User: The target is a YCII-related domain-containing protein from Pseudomonadota.

Target sequence: MHSSNWREVMRYFSTFVPDQKTNPLHKPTGAEQEAMGKFVAESIARGEFISGGGFLPLNHGCIVRRTNGKAQVIDGPYVESKELVGGFAMLEYPTREAAIEGAKRFLEVAGDGECVTYAIMSEEECNDAQAAAA

Starting nanobody: QVQLVESGGGLVQAGGSLRLSCAASGRTISTDVMGWFRQAPGKEREFVAVVDGDGSYTDYAHSVKGRFTISRDNAKNTVYLQMNSLKPEDTAVYYCAVAVILPGGQLELYWGQGTQVTVSS

A model of the two together, with the target as the first chain:
Amino acid sequence: MHSSNWREVMRYFSTFVPDQKTNPLHKPTGAEQEAMGKFVAESIARGEFISGGGFLPLNHGCIVRRTNGKAQVIDGPYVESKELVGGFAMLEYPTREAAIEGAKRFLEVAGDGECVTYAIMSEEECNDAQAAAA
Amino acid sequence: QVQLVESGGGLVQAGGSLRLSCAASGRTISTDVMGWFRQAPGKEREFVAVVDGDGSYTDYAHSVKGRFTISRDNAKNTVYLQMNSLKPEDTAVYYCAVAVILPGGQLELYWGQGTQVTVSS
Repeated sequence: MHSSNWREVMRYFSTFVPDQKTNPLHKPTGAEQEAMGKFVAESIARGEFISGGGFLPLNHGCIVRRTNGKAQVIDGPYVESKELVGGFAMLEYPTREAAIEGAKRFLEVAGDGECVTYAIMSEEECNDAQAAAA
Repeated sequence: QVQLVESGGGLVQAGGSLRLSCAASGRTISTDVMGWFRQAPGKEREFVAVVDGDGSYTDYAHSVKGRFTISRDNAKNTVYLQMNSLKPEDTAVYYCAVAVILPGGQLELYWGQGTQVTVSS
């Protein structure tokens, strides 16, 4: 069956940042590890999880802003935490609504925080965008 | 740096059985999610089976359910795929994968090099 090649599936990039006050970084309990493991195994089985990784605190990264032709490095102020502050995942879902439900399920296991999820343009959408700009 | 090495592939007649092994090195995988995937020529890689760290949760692709069994032996740092009642459509390169769960809900996904399974009619 080739229906998945006809765009019943969208690719998403999502970031997760835990709420530092209500979900501070901690050593996970055995129960927390088991719950996240099961969630991940289910996501793999459904073809939803493609890849992922973590972020180091922003003081290991940078913000560079260009305003009126001049670049400025914004090394933000002293960071409250020097630990990992979030992560990212590449995901596949058939609809935006499914992506929203996936994020809700993830947050039930990962705890309080924010998932920002971007829909990634397909190759066809990229080609259409280039044609429109011409 | 986890390394995964699959073995146990080969040529087998339809109705036969094979047992694939995936040996991990460079990391103890006892709490990691392990899976098997396969890729037939000209097709996308597809999910086959998955098991969580303590082995309490398993799941399978519909096309292999009842015929394939995933298991793990944490003492040997190894995951297995027992494949029974093999069909020509099971012909593919089989890949082992590990999803490493880190604090804060973060994941890294690693792949093996693959082992060929060919099922002749």

Reply: All structures and binding outcomes here are computed predictions, not laboratory measurements.

User: What is the expected binding outcome of Y57W, in the binder's CDR2?

Reply: Probably diminished binding, so Y57 stays. Tryptophan lies against target K38, A41 and E42, just as tyrosine does. The larger ring finds no new partner, and the contacts do not explain the decline.

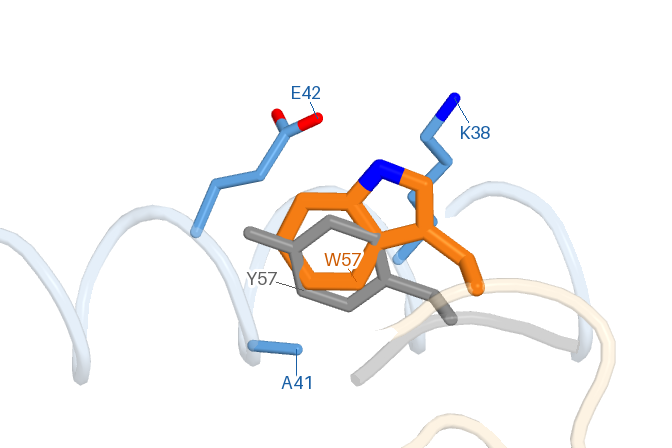
Y57W beside target K38, A41 and E42, with the old side chain gray, the new one orange and target residues blue. The close-ups each come from a single predicted structure, whose polar contacts are dashed; some don't hold up in repeat predictions, and the text doesn't count them.

User: How do T31R in CDR1 and A99L in CDR3 affect the bound state?

Reply: It is predicted to be stabilised, and both are carried forward. Binder A99 only grazes target V40 and I44, whereas leucine rests on V40 and F49. Binder R31 remains peripheral, near target G30 and Q33. Filling the hydrophobic patch may help, but neither substitution is tested alone.

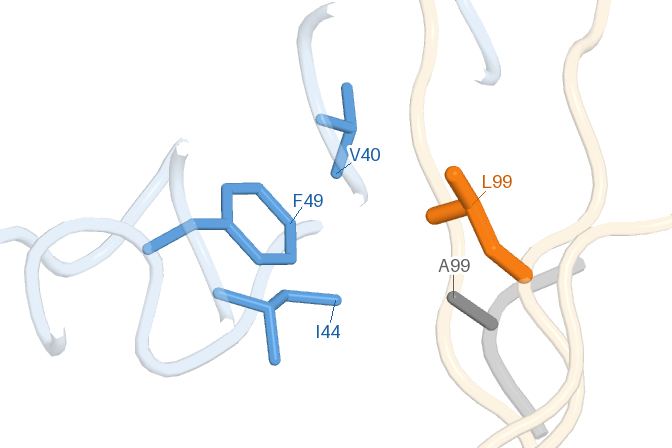
A99L with target V40, I44 and F49.

User: Would G104W, in CDR3, bind better or worse than the best design so far?

Reply: Far worse, by prediction, so it is dropped. Glycine skims target F16, P18, L25, V85 and G86, while tryptophan presses against P18, P24 and L25. The added contact does not explain the loss; perhaps this version of the loop accommodates the ring poorly.

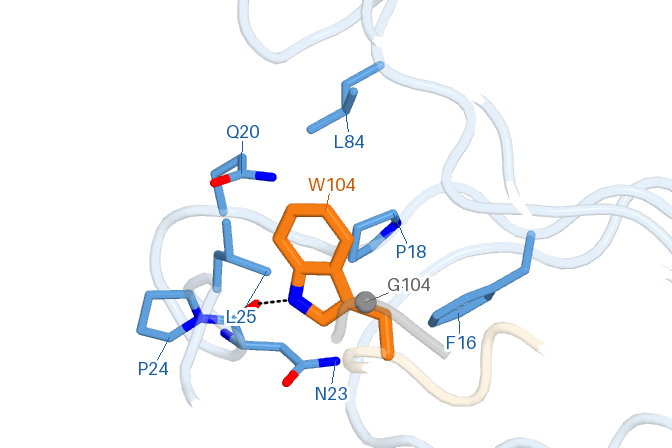
G104W among target residues including P18, P24 and L25.

User: What outcome is expected from I101T, in CDR3?

Reply: Probably greatly diminished binding, so I101 stays. Isoleucine leans on target Q33 and M36, but threonine holds no steady contact, and binder P103 also loses target L25. A smaller, more polar side chain seems unable to hold the loop against this helix.

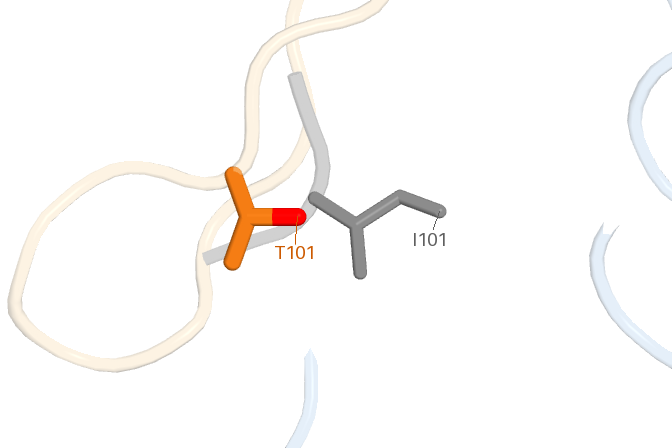
I101T, with the old binder laid onto the new pose and no target residue near enough to draw.

User: How would you characterise the impact of Y57N on the bound state?

Reply: It is predicted to be strongly destabilised, and the substitution is discarded. Tyrosine covers target A41 and E42, whereas the variant cannot be placed reliably, so its contacts are unknown. Losing the ring's broad surface is a plausible cause.

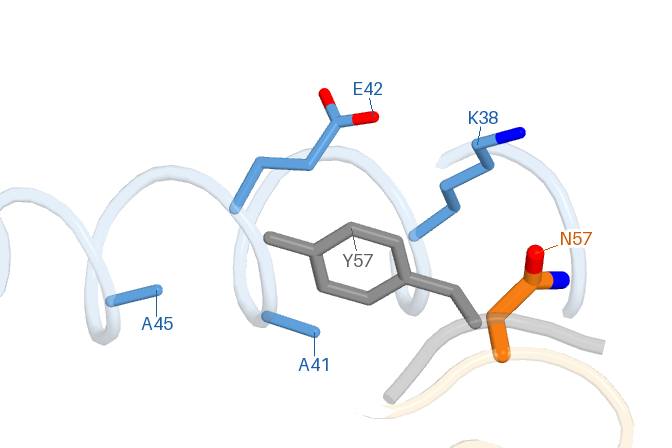
Y57N laid onto the earlier design's pose, beside target K38, A41, E42 and A45.

User: Would Y57T with G105R, in CDR3, bind better or worse?

Reply: Far worse in the prediction, so neither is kept. Binder T57 gives up target A41 and E42 and only brushes K38. Where glycine made little contact, binder R105 meets target F16 and M36, forms a salt bridge with E32 and hydrogen bonds to the backbone of A110. Losing tyrosine may outweigh those gains, though the trial cannot separate the two.

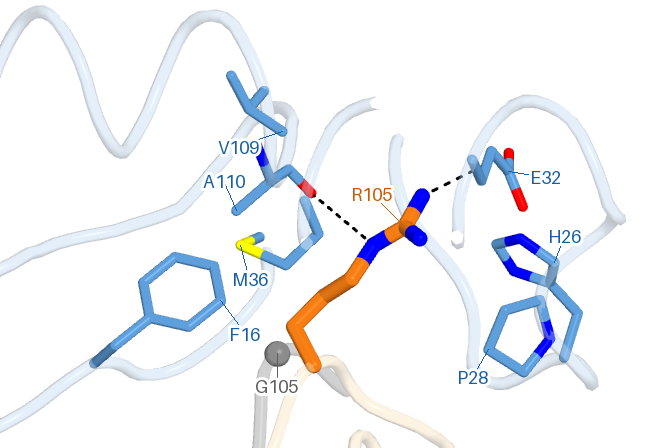
G105R with target residues including F16, E32, M36 and A110.

User: What is expected of L99V, G104W and Q106L together in CDR3?

Reply: Probably improved binding, and all three join the best design so far. Binder V99 keeps target V40 and trades F49 for I44. Binder W104 nestles among target F16, P18, L25, L84 and V85, hydrogen bonding to N23. Binder position 106 moves from target G54 to F16, G86 and G87, where glycines leave room for a hydrophobic side chain. Since G104W alone fares badly, its effect appears to depend on the accompanying substitutions.

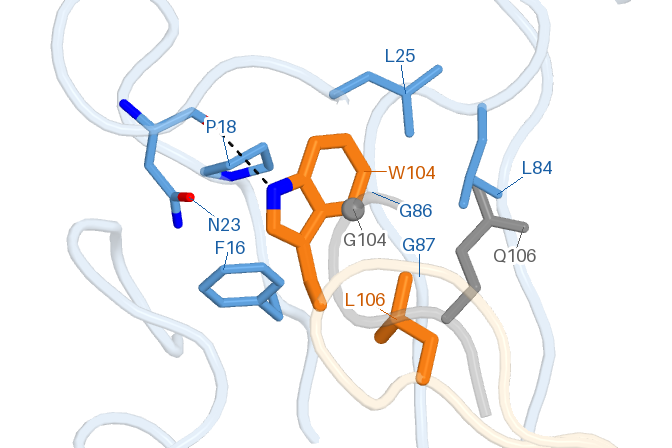
G104W and Q106L with target residues including F16, N23, L25 and G86.

User: What do L102H and W104Y, both in CDR3, do to the bound state?

Reply: They are predicted to destabilise it and are left behind. Histidine loses leucine's faint contact with target G54 and L84. Tyrosine retains target F16, P18 and L25 and hydrogen bonds to the backbone of N23 and L25, but lets go of L84 and V85. Its smaller ring may span this pocket less well, though histidine could share the blame.

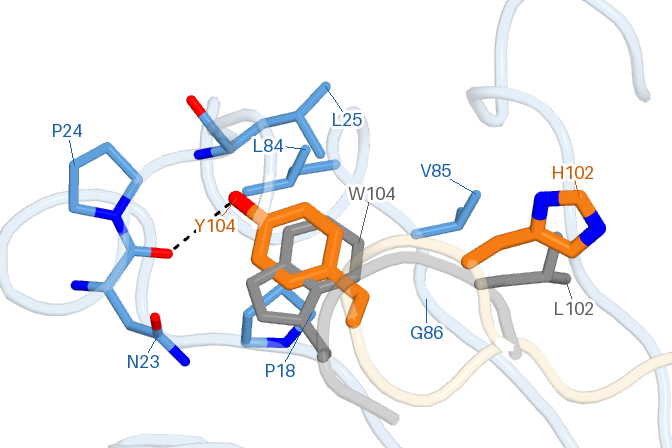
W104Y and L102H near target residues including N23, L25, L84 and V85.

User: Would D54E in CDR2 with L107F in CDR3 bind better or worse?

Reply: Worse, as modelled, so both are dropped. Binder D54 already sits near the like charge of target E34, and the longer glutamate comes up against it, possibly adding repulsion. Phenylalanine repeats leucine's contacts with target V40 and F49 and its backbone hydrogen bond with G53. Either substitution could be responsible.

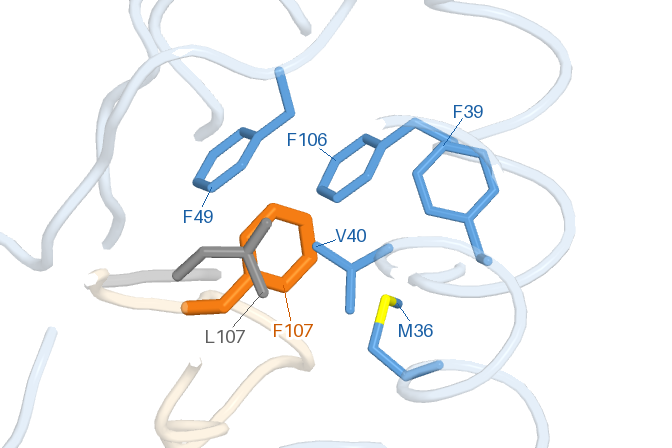
L107F with target M36, F39, V40, F49 and F106.

User: What is the expected outcome of G105L, L106Y and E108T in CDR3?

Reply: Probably about unchanged binding, so the best design so far stands. Binder L105 reaches target P28, E32, M36 and A110, where glycine offered little. Binder Y106 keeps leucine's partners, adding target G54 and a hydrogen bond to the backbone of V85, while binder T108 loosens contact with target G53. Gains and losses may cancel.

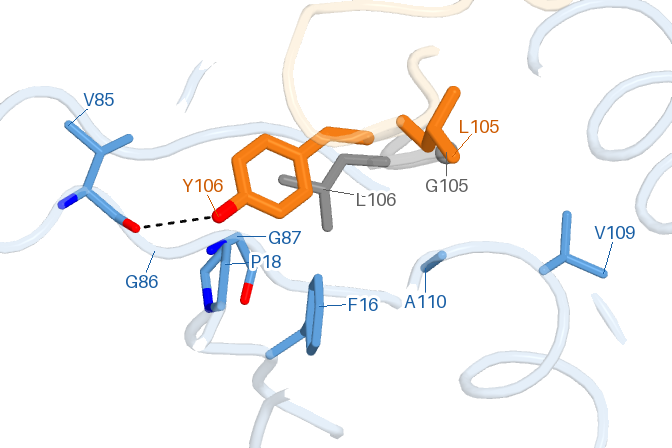
L106Y and G105L with target residues including F16, V85, G86 and A110.

User: How do V99N and L107F affect the bound state?

Reply: It is predicted to be greatly destabilised, and neither is retained. Asparagine sits on target V40 and F49, where valine met V40 and I44. Binder F107 keeps target F49 and the G53 bond, but it and binder V33 lose target V40. Placing a polar amide on a hydrophobic patch is probably costly, although its share is not isolated.

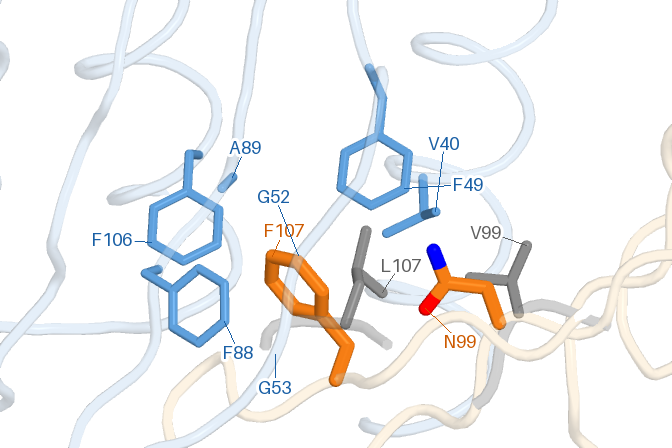
L107F and V99N with target residues including V40, F49 and G53.

User: Would the CDR3 variant with L106F, L107I and L109Y bind better or worse?

Reply: Worse is the prediction, so none is kept. The new phenylalanine adds target L84 and the target's own F106, isoleucine preserves leucine's contacts, and tyrosine spreads from target F49 to I44, I50 and S51. Binder V99 loses target V40. The extra bulk might disturb the fit, but the contacts give no clear cause.

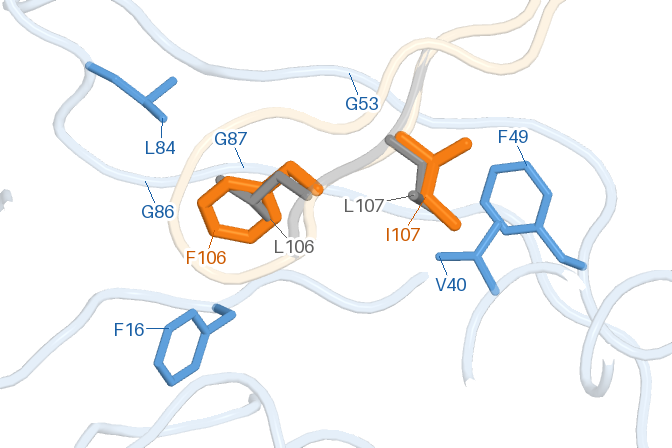
L106F and L107I with target residues including F16, V40, F49 and L84.

User: What outcome is expected from Y57S with E108D?

Reply: Probably much weaker binding, so both are discarded. Serine loses target A41 and E42 and merely grazes K38, while the shorter aspartate draws back from G53. The two are not separated, but every small replacement tried for binder Y57 comes with a large predicted loss, suggesting that its ring matters.

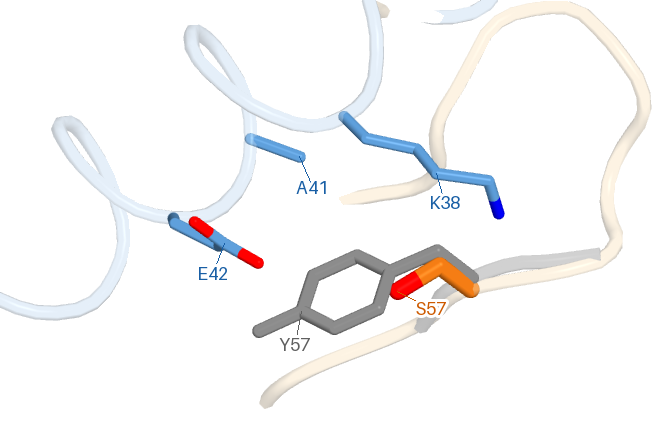
Y57S beside target K38, A41 and E42.

User: How would you characterise the impact of L107P?

Reply: The bound state is predicted to be stabilised, making this the best design so far. Proline keeps target V40 and F49 and the backbone hydrogen bond with G53. Binder I101 gains target P28 and Q33, and binder L102 gains target G53, though binder V33 loses target V40. Proline restricts the backbone, so it may hold CDR3 in a shape suited to the site.

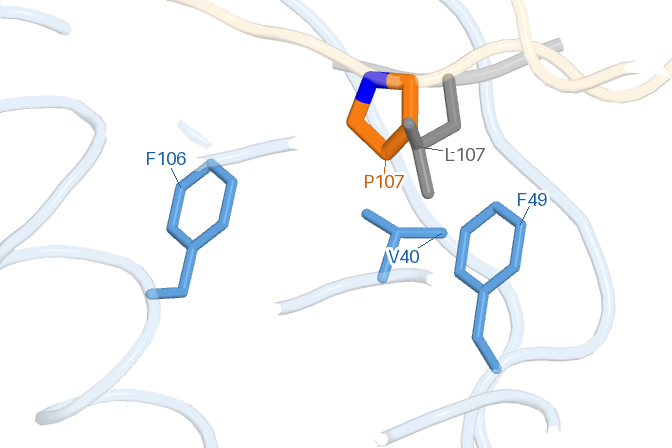
L107P with target V40, F49 and F106.

User: Would D54S, G105P and P107A together bind better or worse?

Reply: Worse, as computed, so all are dropped. Serine removes the like charge near target E34 but makes no lasting contact. Binder P105 reaches target F16 and A110, where glycine only skimmed M36. Alanine retains the bond with target G53 but loses V40 and F49, and binder W104 shifts from target F16 and P18 toward H26, P28 and E32. The lost hydrophobic contact or the displaced ring could account for the decline.

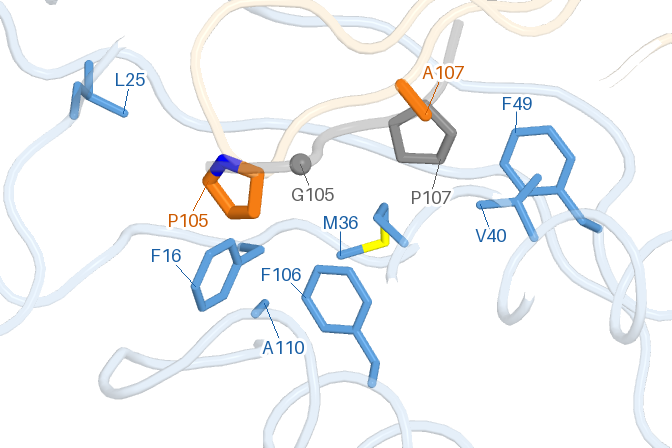
P107A and G105P with target residues including F16, V40, F49 and A110.

User: What is expected of I101F, W104M and L106S?

Reply: Probably diminished binding, and none is carried forward. Phenylalanine keeps target M36 and exchanges P28 and Q33 for G37 and V40. Methionine loses target F16, P24 and H26, along with tryptophan's hydrogen bonds. Serine bonds to the backbone of target G53 and G86 but also leaves F16. Uncovering that aromatic residue may cost more than the new bonds repay.

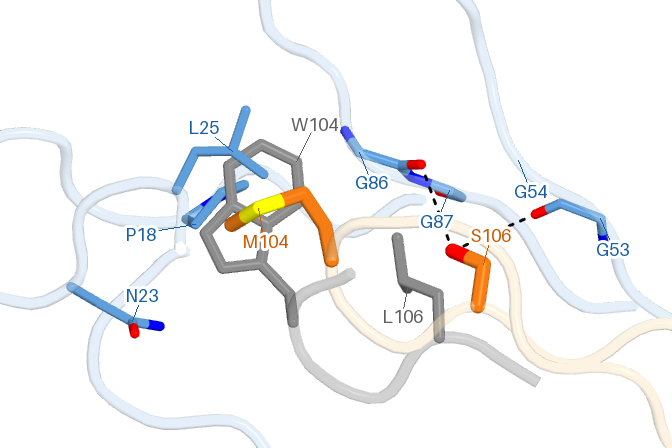
W104M and L106S with target residues including P18, L25, G53 and G86.

User: What do L106I and E108Y do to the bound state?

Reply: They are predicted to stabilise it, and both are kept. Isoleucine holds target F16, G86 and G87 and adds L84. Tyrosine lies on target G53, where glutamate met both G52 and G53. Binder V99 gains target F49, and binder I101 moves from target P28 and Q33 to G37 and V40. A snugger hydrophobic fit is plausible, but neither substitution can take sole credit.

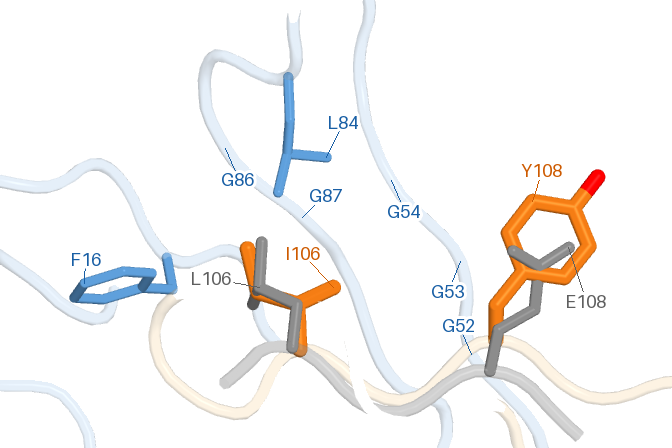
L106I and E108Y with target residues including F16, G53, L84 and G86.

User: Which design is best overall, and what does this target want from a binder?

Reply: That last design, which is predicted to bind far better than the start. It carries T31R, A99V, G104W, Q106I, L107P and E108Y.

Final nanobody: QVQLVESGGGLVQAGGSLRLSCAASGRTISRDVMGWFRQAPGKEREFVAVVDGDGSYTDYAHSVKGRFTISRDNAKNTVYLQMNSLKPEDTAVYYCAVVVILPWGIPYLYWGQGTQVTVSS

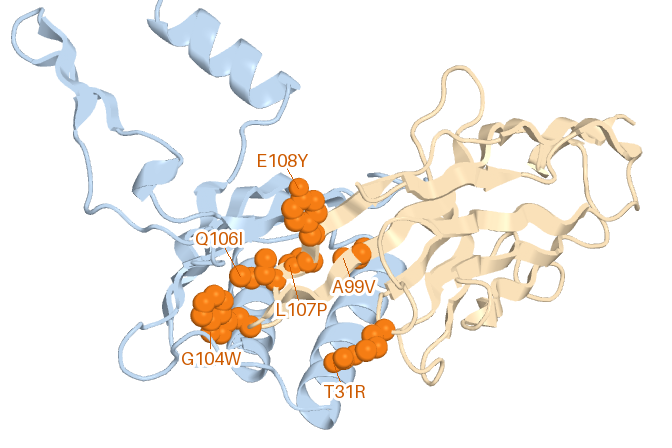
The whole final complex, with the target pale blue, the binder pale orange and side chains that differ from the start as orange spheres.

The predictions favor a hydrophobic, closely fitted CDR3. Binder V99 and P107 cover target V40 and F49, and I101 supplies a nonpolar side chain against the target helix around M36. Binder P107 and L109 form backbone hydrogen bonds with the target strand at G53 and G52. Binder W104 fills the pocket around target F16, P18 and L25 and bonds to N23, but is favored only in combination, here with valine at 99 and leucine or isoleucine at 106. Outside CDR3, the predictions favor tyrosine at binder position 57, over target A41 and E42, while the binder's unvaried framework residues F37 and F47 cover target I44.

They disfavor replacing binder Y57 or putting threonine at 101. Less certainly, since these come in combinations, they disfavor a polar residue at 99, phenylalanine or alanine at 107, and tyrosine or methionine in place of W104. Extra contacts, even a salt bridge, do not by themselves ensure better predicted binding.